# Reshaping a Nanobody Interface on the Bacterial Mog Protein

The target is the molybdopterin biosynthesis protein Mog, from bacteria; the sequence shown may be one domain of it.

Target sequence: MTGSHPQSTIPACVITVSDRCWRGEAEDLSGPLAARLLADYGIDASLLLVPDELEAIQEAIVSASKEGARLVFTTGGTGLAPRDVTPEATEALLSTRIHGLEDAMRRAGEGHAPAAALSRGLVGVTSRAPGGVLVVNAPGSSGGVKDAVGVIGPLVAHILDQLAGGDHPR

Starting design, a nanobody: EVQLVESGGGLVQPGGSLRLSCAASDYTLSIYSIGWYRQAPGKGREFVAAIFRSGSTDYADSVKGRFTISRDNSKNTVYLQMNSLRAEDTAVYYCAARRYTPPSKPYWGQGTQVTVSS

Predicted starting complex, target first:
Amino acid sequence: MTGSHPQSTIPACVITVSDRCWRGEAEDLSGPLAARLLADYGIDASLLLVPDELEAIQEAIVSASKEGARLVFTTGGTGLAPRDVTPEATEALLSTRIHGLEDAMRRAGEGHAPAAALSRGLVGVTSRAPGGVLVVNAPGSSGGVKDAVGVIGPLVAHILDQLAGGDHPR
Amino acid sequence: EVQLVESGGGLVQPGGSLRLSCAASDYTLSIYSIGWYRQAPGKGREFVAAIFRSGSTDYADSVKGRFTISRDNSKNTVYLQMNSLRAEDTAVYYCAARRYTPPSKPYWGQGTQVTVSS
Repeated sequence: MTGSHPQSTIPACVITVSDRCWRGEAEDLSGPLAARLLADYGIDASLLLVPDELEAIQEAIVSASKEGARLVFTTGGTGLAPRDVTPEATEALLSTRIHGLEDAMRRAGEGHAPAAALSRGLVGVTSRAPGGVLVVNAPGSSGGVKDAVGVIGPLVAHILDQLAGGDHPR
Repeated sequence: EVQLVESGGGLVQPGGSLRLSCAASDYTLSIYSIGWYRQAPGKGREFVAAIFRSGSTDYADSVKGRFTISRDNSKNTVYLQMNSLRAEDTAVYYCAARRYTPPSKPYWGQGTQVTVSS
């Protein structure tokens, strides 16, 4: 059964960054939401939960990449709170940032939440070689997750095609 | 398959101290973040303390200043020093080892009983 429905999906990992969820003091709502929304774009995401610890976030991104994720989507830790370190953890792992997507995600949120402009989330790739991994930092709120998936979801396959050195069909 | 083994529980008077240990025979605990959790009768399991791979630590508000988590990599053991114990600290204490790798699940010990009674 081929041709009428894609049989392949893009493997991904959704990482929730939250001290309270990691401790078991809050339920993780944003990670499962992100995975559900990403599925609409043919992206099959596993879930992972880490504390707001720089080395934990970095290990999670690296490990997901080594396990075959082509997209690593984080939610949480992108604001100005003292323990918000997801951008710093992520920046060290990126070879190339996609500043236009960072801006587009903030702009998508500003239409209904002016505080979206405060997000420090990054978007980039770990390498511009065929094995490169797209990393996206979304805010921890459900609205921030929806905005981020709406912006990047339509583009993930195209970005991965570019990393593979494709001729940009279409 | 490899179990974490907690030890050091027991009966102690209020104001007393106990030191819990969490060890594994076949795993190097230094590559894990180790958490202590506790479960009192009729309650859910609650967070007590954690030590991360970086060496940083975190504590539940109810135990800050009284409990200290530490790691001795040469003995492949994590300790929970519990001072100024109170009746509300009575619970089964579990250690959990986690890596930040998908798919991941924590490894749990079988628990050790701590009873604080006057």

The structures and the binding effects described here were all computed from predicted models; none was measured in a laboratory.

## The third loop: Pro102, Arg98 and Thr101

The first mutant carried Pro102Asp, a substitution in CDR3 of the binder. Predicted binding was far weaker than for the working design, which at this point was the starting design, and the substitution was dropped. Pro102 had rested against the target's Cys13, Ser63 and Ala64. With Asp102 the model gave no reliable placement, so no new contacts can be read. A likely reason is that a polar, charged group replaced a nonpolar one that suited this small, snug patch.

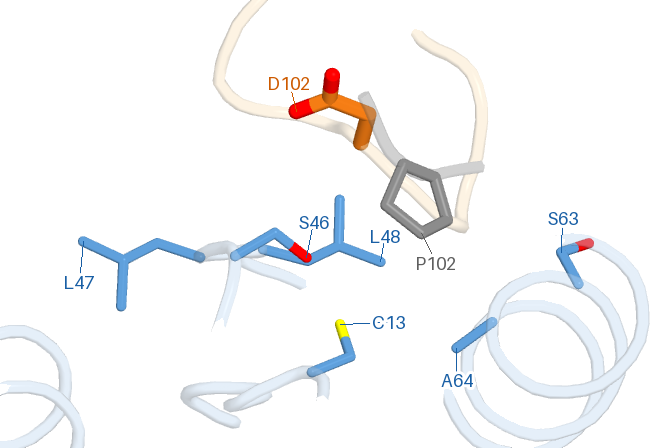
Pro102Asp near the target's Cys13, Leu48, Ser63 and Ala64, laid onto the earlier pose, with the old side chain gray, the new one orange and target residues blue. In every panel, a dashed line is a polar contact in that particular model; only those that persist from model to model count as bonds in the text.

The next mutant tested Arg98Leu, also in CDR3. It was expected to be a weaker binder than the working design, which stayed as it was. Arg98 had lain against the target's Trp22, and Leu98 still did. Elsewhere, the backbone hydrogen bond from the binder's Tyr59 to the target's Arg23 disappeared. Leucine can fill space beside an aromatic ring but has no positive charge to offer it, which may account for part of the loss.

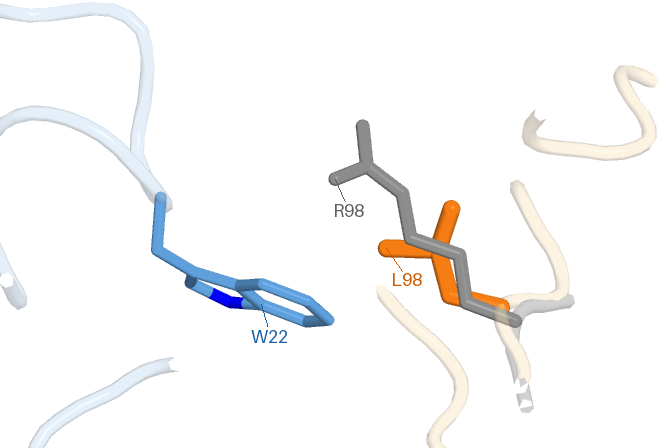
Arg98Leu beside the target's Trp22.

Pro102Glu returned to the site of the first substitution with a longer acid. This mutant, too, was predicted to bind much worse than the working design, and Pro102 was kept. The contacts with the target's Cys13, Ser63 and Ala64 could no longer be traced, because the model did not settle on a dependable pose. The extra length of glutamate gave no apparent relief, which fits the idea that a polar side chain is a poor replacement for proline here.

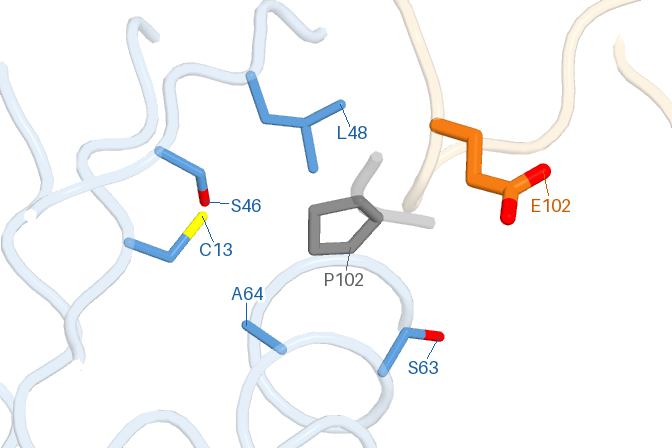
Pro102Glu near the target's Cys13, Leu48, Ser63 and Ala64, laid onto the earlier pose.

Thr101Pro changed the neighboring CDR3 residue. The substitution was predicted to diminish binding severely, and it was not carried forward. Thr101 had touched the target's Ser63; the position of Pro101 could not be predicted with confidence. Proline restricts the backbone and has no hydroxyl group, so the loop may have lost a shape it needed, though the contacts alone cannot show this.

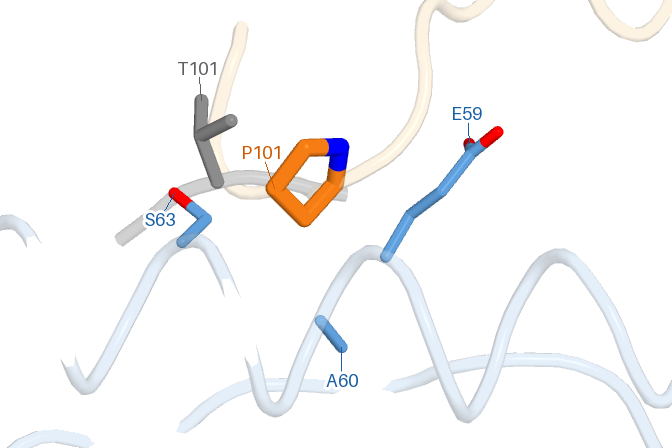
Thr101Pro near the target's Glu59, Ala60 and Ser63.

## Across the second and third loops

One mutant combined Ser56Leu, in CDR2, with Thr101Asn, in CDR3. Predicted binding was far weaker, and the working design was unchanged. Ser56 had made a hydrogen bond to the target's Glu53, and Thr101 had touched Ser63. Neither new side chain was placed reliably. Leucine cannot hydrogen-bond through its side chain, so the lost partner for Glu53 may have contributed, but the pair was never separated and neither substitution can be blamed alone.

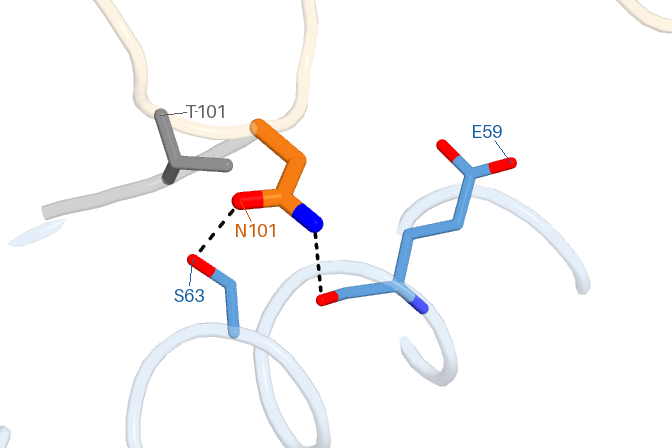
Thr101Asn, from the Ser56Leu/Thr101Asn mutant, near the target's Glu59 and Ser63.

Phe52Leu/Thr101Tyr again altered both loops. This mutant was expected to be a much weaker binder than the working design, and both substitutions were abandoned. Phe52, in CDR2, had covered the target's Trp22, Pro51 and Glu53, while Thr101 had met Ser63. The model offered no trustworthy position for either replacement. Leucine gives up an aromatic ring and tyrosine adds considerable bulk; either change, or both, could have done the damage.

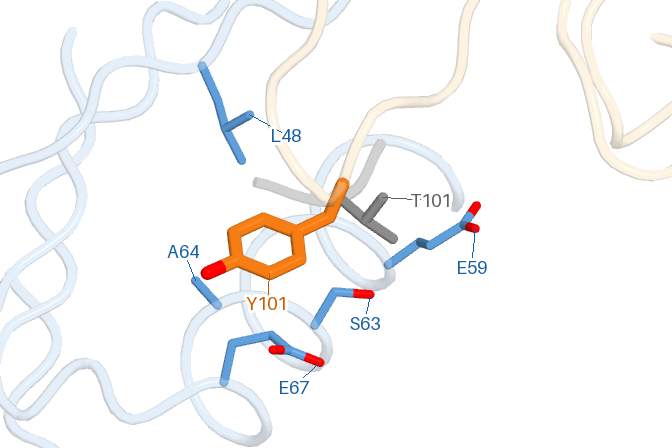
Thr101Tyr, from the Phe52Leu/Thr101Tyr mutant, near the target's Leu48, Glu59, Ser63 and Glu67.

## The second loop: Tyr59, Phe52 and Ser54

Tyr59Trp enlarged an aromatic residue in CDR2. The mutant was predicted to bind about as well as the working design, which was therefore retained. Tyr59 had used its backbone to hydrogen-bond to the target's Arg23; Trp59 came only slightly near that residue, and the bond was gone. The binder's Tyr100 also lost its contact with Ala60. Since the original bond did not come from the tyrosine side chain, the exchange of one ring for another may simply have mattered little.

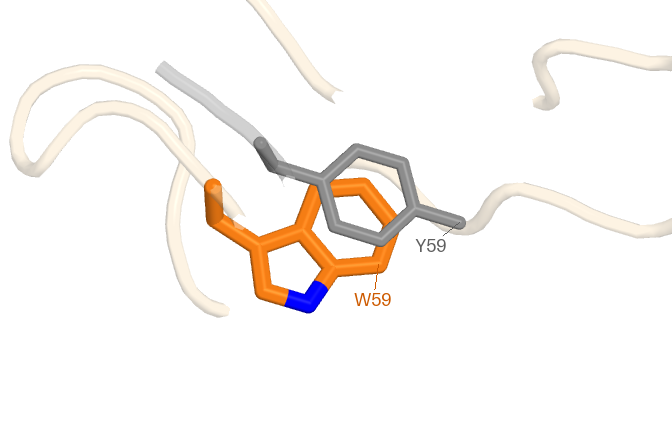
Tyr59Trp, with no target residue close enough to be drawn.

Phe52Tyr kept an aromatic ring at position 52 and added a hydroxyl group. Predicted binding was essentially unchanged, so phenylalanine stayed. Tyr52 held on to the target's Pro51 and Glu53 but left Trp22. Around it, Ser54 gained a hydrogen bond to Glu53 and Thr101 reached Glu59, while the Tyr59 backbone bond to Arg23 was lost, along with the contacts of Tyr100 with Ala60 and Pro102 with Ala64. These gains and losses may roughly have balanced.

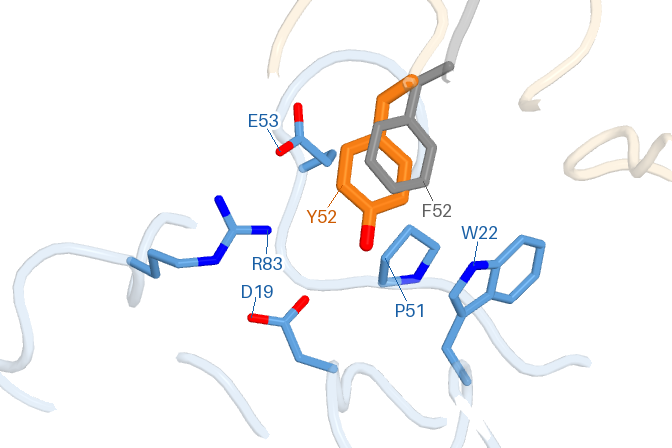
Phe52Tyr near the target's Trp22, Pro51 and Glu53.

Ser54Asn lengthened a polar side chain in CDR2. It was predicted to bind worse than the working design and was left out. Ser54 had made only marginal contact with the target's Glu53 and Glu55, whereas Asn54 formed a hydrogen bond to Glu55 and lay against it. Ser104 also came into contact with Leu48. Against this, Tyr59 lost its backbone bond to Arg23 and Pro102 its contact with Ser63. The new bond was perhaps too little to repay those losses.

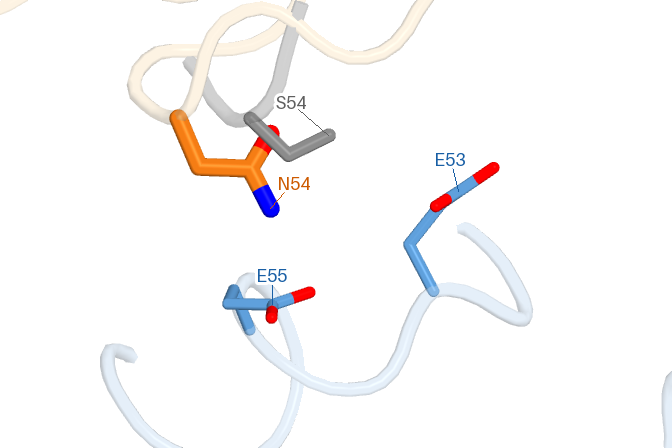
Ser54Asn near the target's Glu53 and Glu55.

Phe52Asp put an acid where the aromatic ring had been. The substitution was predicted to diminish binding greatly, and the working design kept Phe52. That residue's contacts with the target's Trp22, Pro51 and Glu53 had no readable successor, as Asp52 was not confidently placed. Aspartate lacks a ring to cover Trp22 and would bring negative charge toward Glu53, so both its size and its charge look unsuitable.

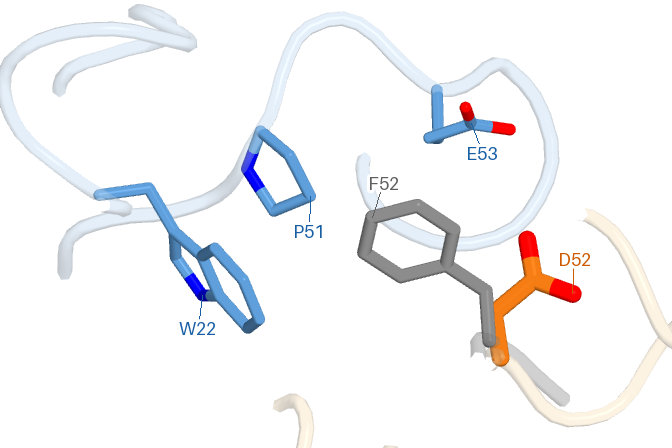
Phe52Asp near the target's Trp22, Pro51 and Glu53, laid onto the earlier pose.

## The Pro102 patch with a neutral side chain

Pro102Asn tested a polar residue without a charge. Predicted binding was again much weaker, and proline remained in the working design. As with the two acids, the contacts with the target's Cys13, Ser63 and Ala64 gave way to an uncertain pose. Asparagine is neutral, so charge alone cannot explain the results at this position; polarity in place of a compact nonpolar ring is the more consistent inference.

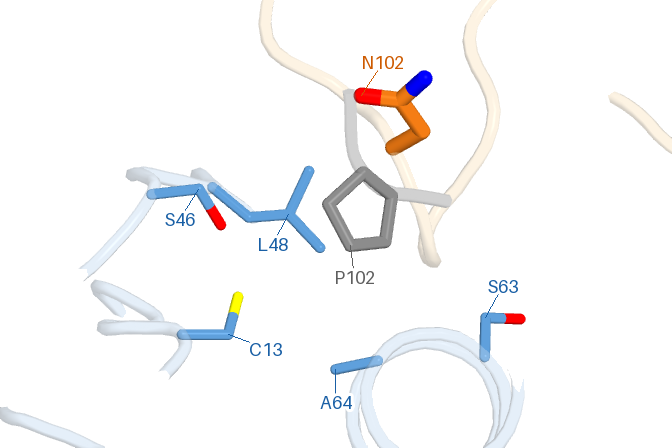
Pro102Asn near the target's Cys13, Leu48, Ser63 and Ala64, laid onto the earlier pose.

## Positions 52 and 101 together

Phe52His/Thr101Gln paired a CDR2 substitution with one in CDR3. This mutant was expected to be a stronger binder, and it became the working design. His52 kept all three of phenylalanine's contacts, with the target's Trp22, Pro51 and Glu53. Gln101 made only slight contact with Leu48 and Ser63. Nearby, Ser54 gained a hydrogen bond to Glu53, and Tyr100 gained one to Trp22 and a backbone-to-backbone bond with Ala60. Histidine is both aromatic and polar, which may suit this mixed surface, but the share of each substitution is unknown.

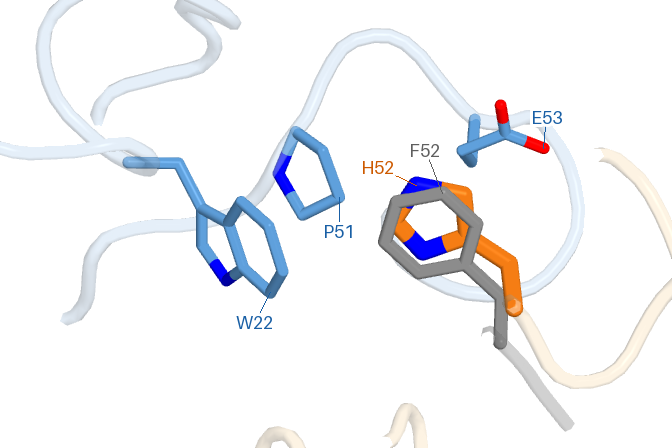
Phe52His, from the Phe52His/Thr101Gln mutant, near the target's Trp22, Pro51 and Glu53.

## The far side of the third loop: Ser104

Ser104Asn was made on that new working design. It was predicted to boost binding and was carried forward. Ser104, in CDR3, had touched the target's Leu48; Asn104 kept that contact and added a side-chain hydrogen bond to the backbone of Leu49. Gln101 now hydrogen-bonded to Ser63 and lay against it. There were costs: Ala50 left Trp22, Arg99 lost its salt bridge with Glu59, and Tyr100 lost its bond to Trp22. The longer amide side chain, able to reach a backbone partner, probably helped.

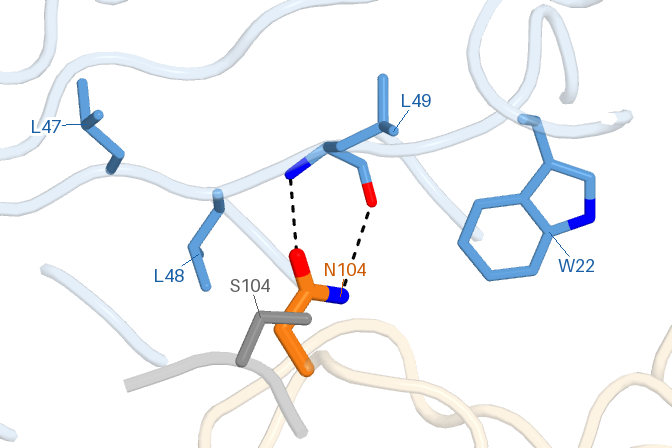
Ser104Asn near the target's Leu48 and Leu49.

## The acidic patch: Arg53

Arg53Thr removed a positive charge from CDR2. Predicted binding was stronger than for the working design, and the substitution was kept. Arg53 had formed salt bridges with the target's Glu55 and Glu59, while Thr53 scarcely met Glu55. Gln101 also lost its hydrogen bond to Ser63. The listed contacts therefore do not explain the improvement.

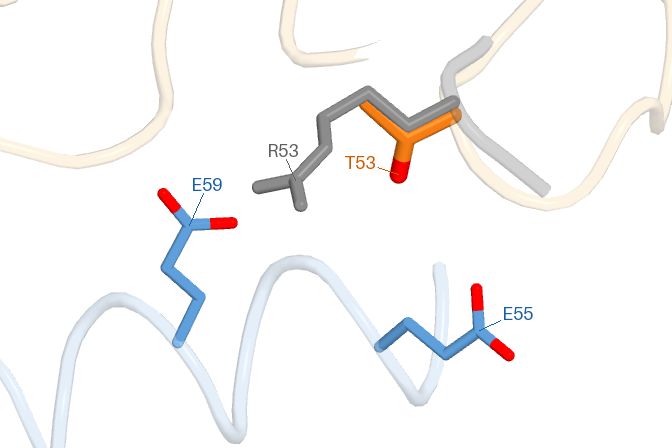
Arg53Thr near the target's Glu55 and Glu59.

## Arg98 and Pro102 together

Arg98Glu/Pro102Tyr changed two CDR3 residues at once. The mutant was predicted to bind far worse than the working design, and neither substitution was adopted. Arg98 had rested on the target's Trp22 and Pro102 on Leu48; neither replacement was positioned with confidence. Swapping a positive charge for a negative one near a glutamate-rich surface may have hurt, but the effect of the bulky tyrosine cannot be separated from it.

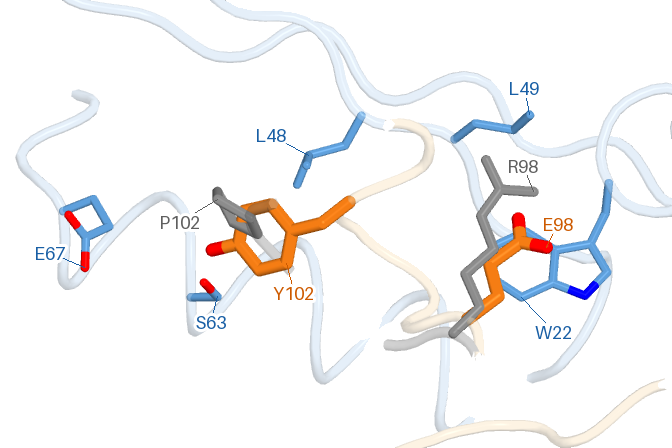
Arg98Glu/Pro102Tyr near the target's Trp22, Leu48, Leu49 and Ser63, laid onto the earlier pose.

## The finished interface

The best design was the Arg53Thr mutant, which also carried Phe52His, Thr101Gln and Ser104Asn. It is predicted to bind far better than the starting design.

Final design: EVQLVESGGGLVQPGGSLRLSCAASDYTLSIYSIGWYRQAPGKGREFVAAIHTSGSTDYADSVKGRFTISRDNSKNTVYLQMNSLRAEDTAVYYCAARRYQPPNKPYWGQGTQVTVSS

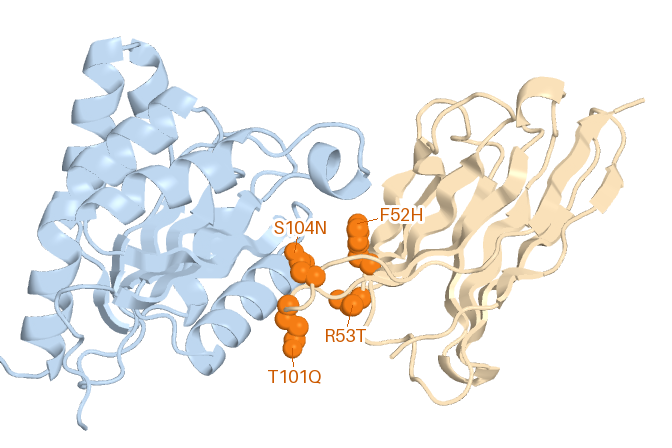
The whole final complex, with the target pale blue, the binder pale orange and the side chains that differ from the start shown as orange spheres.

## What this target wants from a binder

The predictions favor a binder that surrounds Trp22 and Arg23, meets the nearby glutamates with polar or positive groups, and sets CDR3 against Leu48, Leu49 and Ser63.

In CDR2, position 52 favors an aromatic side chain: tyrosine matched phenylalanine, and histidine appeared in an improved pair, while aspartate fared badly. Small hydrogen-bonding residues suit positions 54 and 56, where the final model has both serines bonded to Glu53. Asn54 was predicted to be worse despite its own bond, and Leu56 failed only as part of a pair. Asp58 forms a salt bridge with Arg23. At position 53, threonine was preferred to arginine, a reminder that a visible salt bridge does not guarantee a predicted gain.

In CDR3, arginine is favored at 98, against Trp22, and Tyr100 fills a broad surface that includes Val50, Pro51 and Ala56. Position 102 favors proline; aspartate, glutamate and asparagine are all best avoided, and tyrosine remains unresolved because it was tried only alongside Arg98Glu. Position 101 should not be proline, while glutamine is promising but was never tested alone. Asparagine at 104 has the clearest support, combining contact with Leu48 and a hydrogen bond to the backbone of Leu49.